# A nanobody against a bacterial methyltransferase domain

The starting design is a 113-residue nanobody lying along a helix of its target, a bacterial methylated-DNA-[protein]-cysteine S-methyltransferase DNA binding domain-containing protein. Nothing here was measured in a lab: structures and outcomes alike are computed predictions.

Target: MNARPGGGAQPHDRPNQETDVAPARSPRPAARSPRSFGSRVYGLVRRIPRGRVVSYGGVAAMLGSPRAARGVGYALSALGPETNVPWWRVVNRNGEISIKGDPALAALQRSLLKKEGVSFSRAGRIDWTRFGWRGPRGGASA

Starting nanobody: EVQLVESGGGVVQPGGSLRLSCVASRIDVRNSVIAWYRQTPGNQRDWLATIVNEDLTEYADSVKGRFTVSRDNAKNTVYLQMNSLRPEDTALYYCRDVLNNYWGQGTLVTVSS

Numbering is sequential along each chain, not by an antibody scheme. The nanobody's Val33, Val52, Val98 and framework Trp47 cover the helix's nonpolar face: Pro103, Ala104, Leu105, Ala107 and Leu108. Its CDR2 glutamates pair with the target's Arg110, Lys114 and Lys115. In CDR3, Arg96 forms a salt bridge with the target's Asp102, and Leu99 rests on the target's Pro81.

Every swap is in the nanobody, and each mutant is made from and compared with the template, the best design so far.

## CDR2 and the flank of CDR3

Glu54→Asp + Leu56→Asp is predicted to stabilize the complex. Position 54 trades its salt bridge with the target's Lys115 for simple packing, while position 56 leaves that lysine and gains a hydrogen bond to the target's Ser111. The nanobody's Val52 also reaches Ser111, and its Asn53 backbone hydrogen-bonds to Lys115. Short polar side chains may suit this end of the helix, though neither swap can be credited alone. This becomes the template.

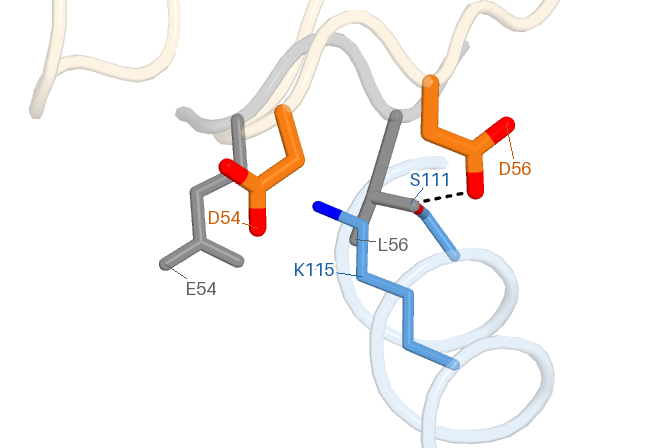
Glu54→Asp + Leu56→Asp beside Ser111 and Lys115, with old side chains gray, new ones orange and target residues blue. Throughout, dashed lines are the polar contacts of just the one model drawn; a bond that most other predictions lack is treated as absent in the text.

Asn100→Ile presumably makes the binder inferior to the template. The asparagine only grazes the target's Pro81, and the mutant has no reliable docking. So faint a contact does not explain the loss.

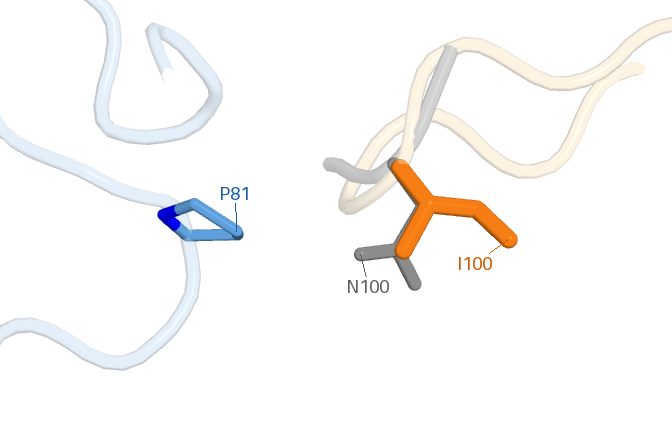
Asn100→Ile near the target's Pro81, overlaid on the template's pose.

Asp56→His basically leaves predicted binding where it was. Histidine still lies against the target's Ser111, but that hydrogen bond goes, as does the nanobody's Asn53 bond to Lys115, and the pose shifts. Neither bond seems essential. The template keeps Asp56.

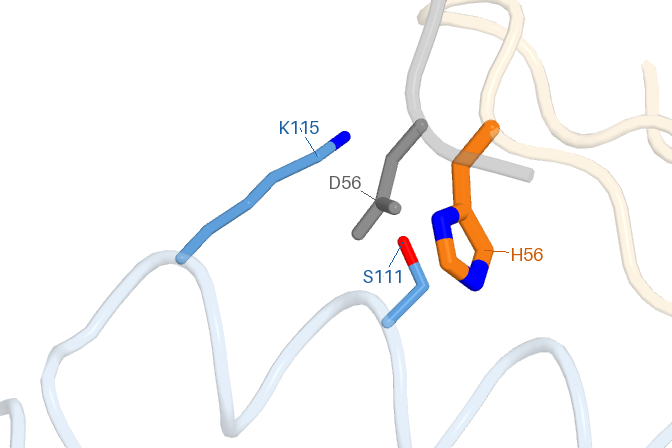
Asp56→His with the target's Ser111 and Lys115.

## Over the nonpolar face

One would expect Arg96→Asn + Asn100→Glu to bind far more weakly than the template. No convincing pose remains. The salt bridge to the target's Asp102 is removed and an acid is added near its Pro81, so lost charge pairing is a plausible cause, though the swaps are not separated.

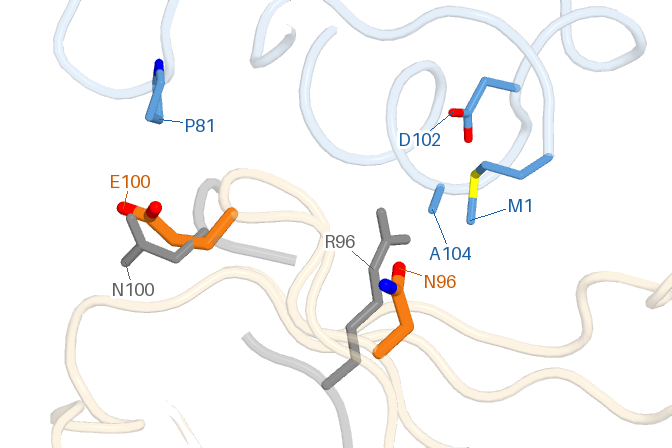
Arg96→Asn + Asn100→Glu with the target's Pro81, Asp102 and Ala104.

Val33→Trp + Arg96→Tyr greatly destabilizes the modelled complex, leaving no dependable pose. Tyrosine cannot replace arginine's charge opposite the target's Asp102, and tryptophan may be too bulky where valine meets the target's Leu108. Either could be responsible.

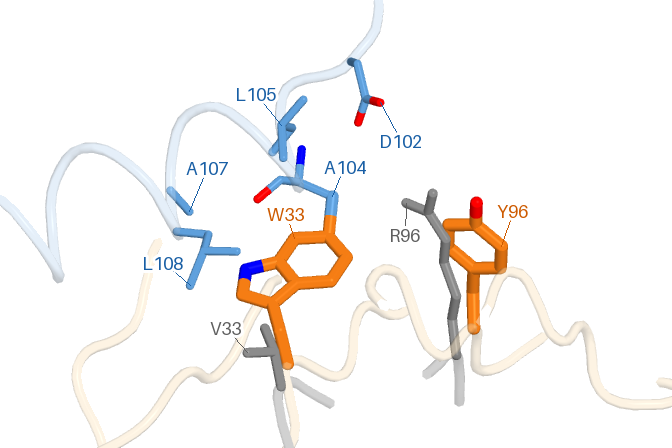
Val33→Trp + Arg96→Tyr facing the target's Asp102, Ala104, Ala107 and Leu108.

Glu58→Leu + Val98→Ile presumably yields a far inferior binder, with no trustworthy docking. In the template, Glu58 lies on the target's Ala107, and Val98 on its Ala104 and Leu105. Removing an acid near the helix's basic residues might hurt, as might enlarging a rigid, branched side chain at 98.

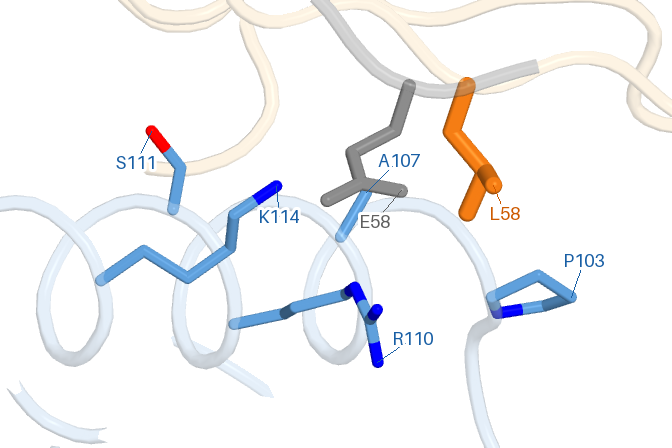
Glu58→Leu near the target's Ala107, Arg110 and Lys114.

Val98→Met pushes predicted binding upward. Methionine keeps the target's Ala104 and Leu105 and extends to Leu108, probably because a long, flexible chain can follow the helix surface. The pose shifts: the nanobody's Tyr37 now hydrogen-bonds to Asp102 and its Asn101 meets Pro81, while its Val52 and Asn53 lose their hold on the helix. Met98 joins the template.

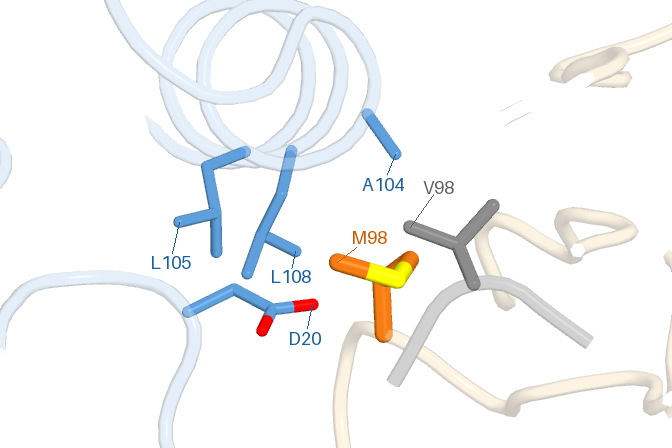
Val98→Met against the target's Ala104, Leu105 and Leu108.

## The CDR2 and CDR1 rim

One would expect Asp56→Pro to bind more tightly than the template. In this pose neither residue touches the target steadily. The neighbouring Asp55, however, gains a salt bridge with the target's Lys114, while the nanobody's Asn101 slips off Pro81. Proline restricts the backbone and may help by presenting Asp55 to the lysine. It is carried forward.

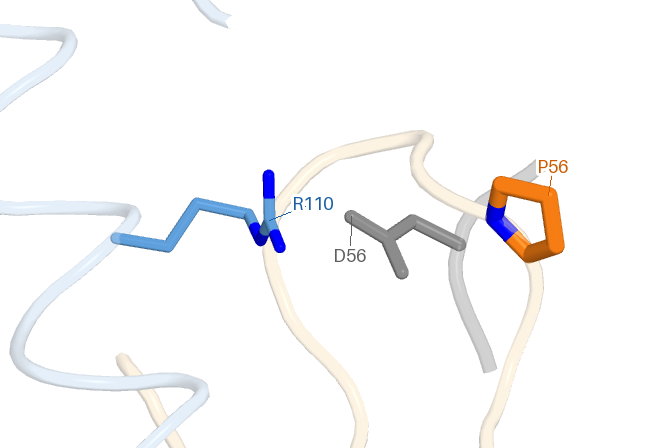
Asp56→Pro near the target's Arg110.

Asn31→Lys leaves the modelled complex about as stable as before. Asparagine just brushes the target's Lys115, and the mutant hydrogen-bonds to it through the backbone. Such a bond needs no particular side chain, which may explain the indifference. Asn31 stays.

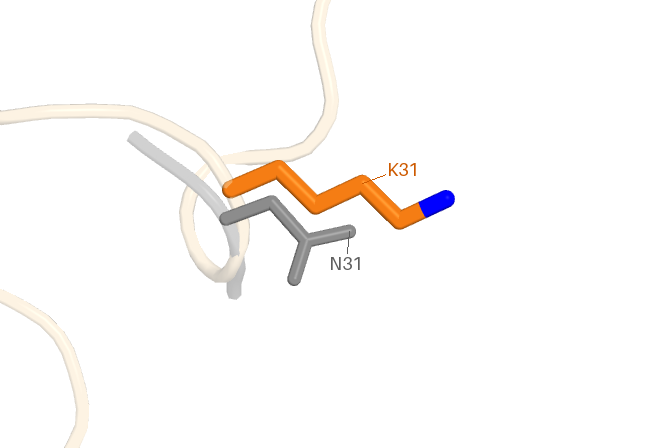
Asn31→Lys, with the template overlaid on the new pose and no target residue close enough to draw.

## Around Ala104 and Leu108

Met98→Phe presumably makes the binder far inferior to the template. Methionine spans the target's Ala104, Leu105 and Leu108, whereas phenylalanine gives no credible pose. Hydrophobicity alone seems insufficient: the site accepts valine and prefers methionine, but a broad, rigid ring probably does not fit.

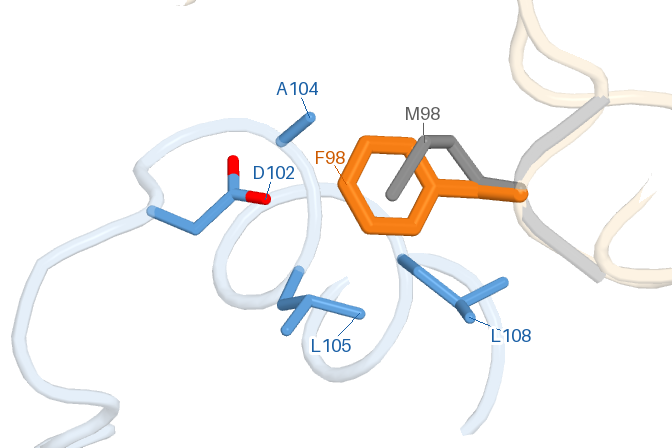
Met98→Phe overlaid on the template's pose, with the target's Asp102, Ala104, Leu105 and Leu108.

Val52→Leu + Leu99→Met pushes predicted binding downward. Yet as the pose shifts, Leu52 settles on the target's Ala107, which valine only skims, and Met99 keeps leucine's contact with the target's Leu108 while adding Leu112. These contacts do not explain the decline, and the pair is dropped.

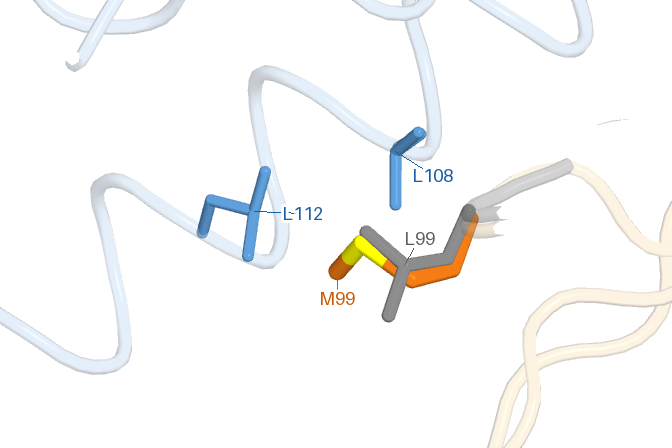
Leu99→Met with the target's Leu108 and Leu112, the template overlaid on the new pose.

One would expect Thr50→Ile to bind far more weakly. Threonine sits against the target's Ala104, and with isoleucine the docking becomes unreliable. This small change suggests either that there is little spare room or that the hydroxyl matters.

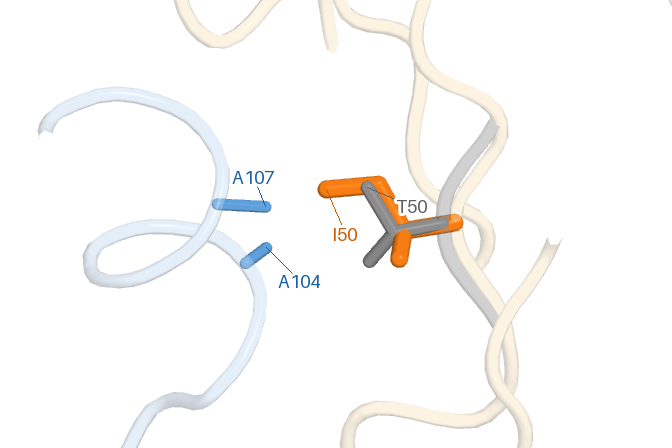
Thr50→Ile overlaid on the template's pose, by the target's Ala104 and Ala107.

Val33→Gln + Ala35→Gly is predicted to destabilize the complex severely, and no clear pose emerges. Glutamine puts a polar group where valine meets the target's Leu108, and glycine removes a methyl at the edge of the target's Ala104. Both could erode the nonpolar surface.

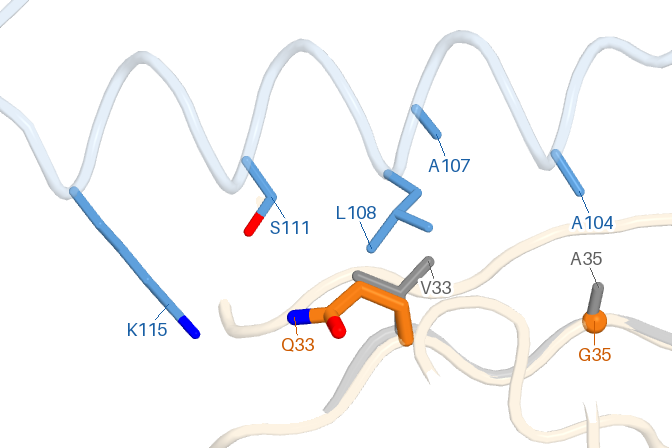
Val33→Gln + Ala35→Gly overlaid on the template's pose, near the target's Ala104, Ala107 and Leu108.

Val33→Thr + Thr50→Phe presumably gives a much poorer binder, again without a settled pose. Threonine keeps valine's shape but brings a hydroxyl to the target's Leu108, while phenylalanine adds bulk over its Ala104. Crowding at 50 would agree with the isoleucine result, but the swap at 33 may contribute.

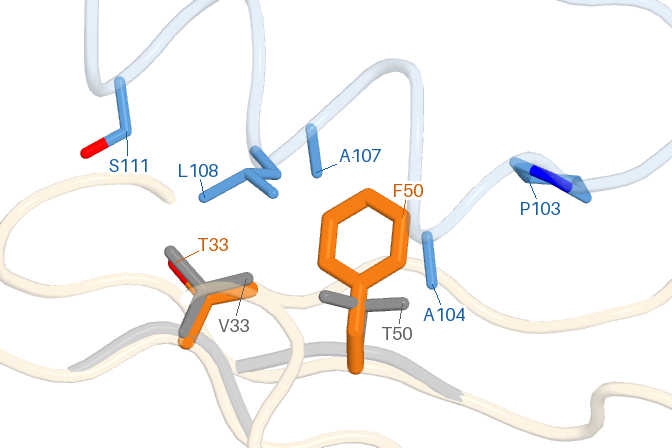
Val33→Thr + Thr50→Phe overlaid on the template's pose, facing the target's Ala104, Ala107 and Leu108.

## Beside the contact surface

Ile34→Met + Asp54→Glu moves predicted binding upward. Neither position contacts the target steadily, before or after. The pose shifts, so that the nanobody's Val33 gains the target's Ala107 and its Thr50 leaves Ala104. The effect appears indirect and cannot be assigned to either swap. Both enter the template, restoring the original Glu54.

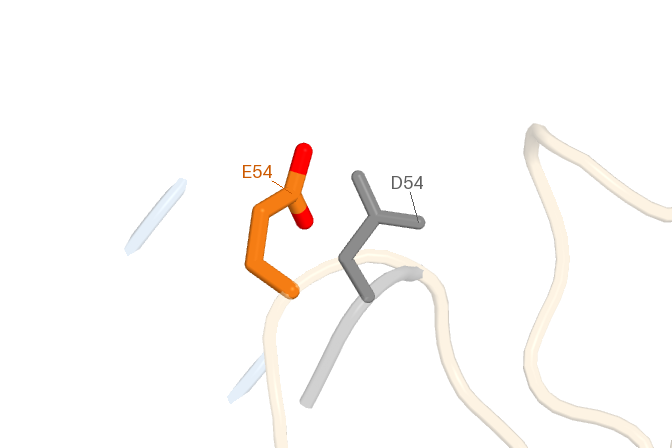
Asp54→Glu, with the previous template overlaid on the new pose and no target residue close enough to draw.

One would expect Ala35→Trp + Asn101→Lys to bind far more weakly than the template. No reliable pose is found. Alanine lies just at the edge of the target's Ala104, where tryptophan may collide, and lysine replaces an asparagine that in this template rests on the target's Pro81. Their shares of the loss are unknown.

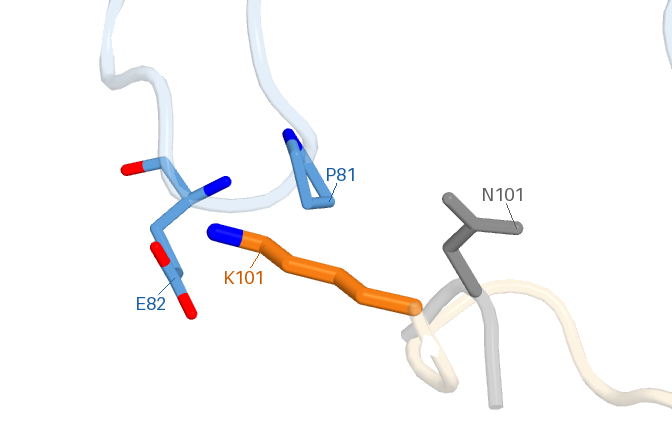
Asn101→Lys overlaid on the template's pose, near the target's Pro81 and Glu82.

## What the target wants

The best design differs from the start by Ile34→Met + Leu56→Pro + Val98→Met. It is predicted to bind far better, with a confidently modelled interface.

Final nanobody: EVQLVESGGGVVQPGGSLRLSCVASRIDVRNSVMAWYRQTPGNQRDWLATIVNEDPTEYADSVKGRFTVSRDNAKNTVYLQMNSLRPEDTALYYCRDMLNNYWGQGTLVTVSS

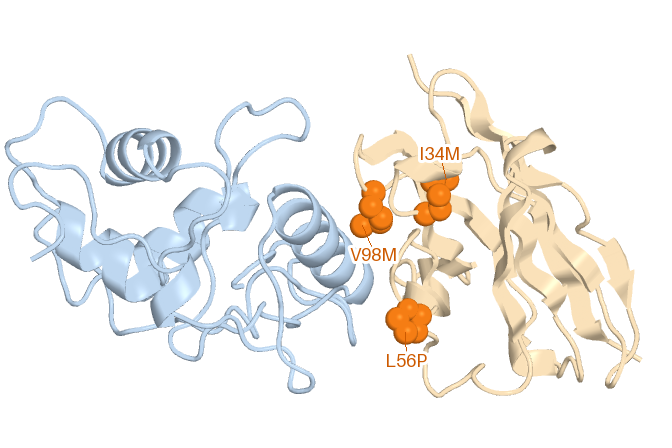
The whole final complex, target pale blue and nanobody pale orange, with side chains that differ from the start as orange spheres.

The predictions favor a closely fitted aliphatic centre. Flexible Met98 covers the target's Ala104, Leu105 and Leu108, supported by Val33 on Ala107 and Leu108, Leu99 on Leu108, and Trp47 on Pro103.

Around that centre, they favor complementary polar groups. The nanobody's Arg96 and Tyr37 hold the target's Asp102, its Asp55 pairs with Arg110 and Lys114, and its Glu58 also pairs with Arg110. At the edges, its Asn101 rests on Pro81 and its Asn31 backbone bonds to Lys115. Proline at 56 seems to help without steady contact.

The clearest swaps to avoid are phenylalanine at 98, isoleucine at 50 and, less severely, isoleucine at 100. Replacing Val33, Ala35, Glu58 or Arg96 also accompanies large predicted losses, though only in paired swaps. Added nonpolar bulk is no guarantee of better predicted binding on this helix.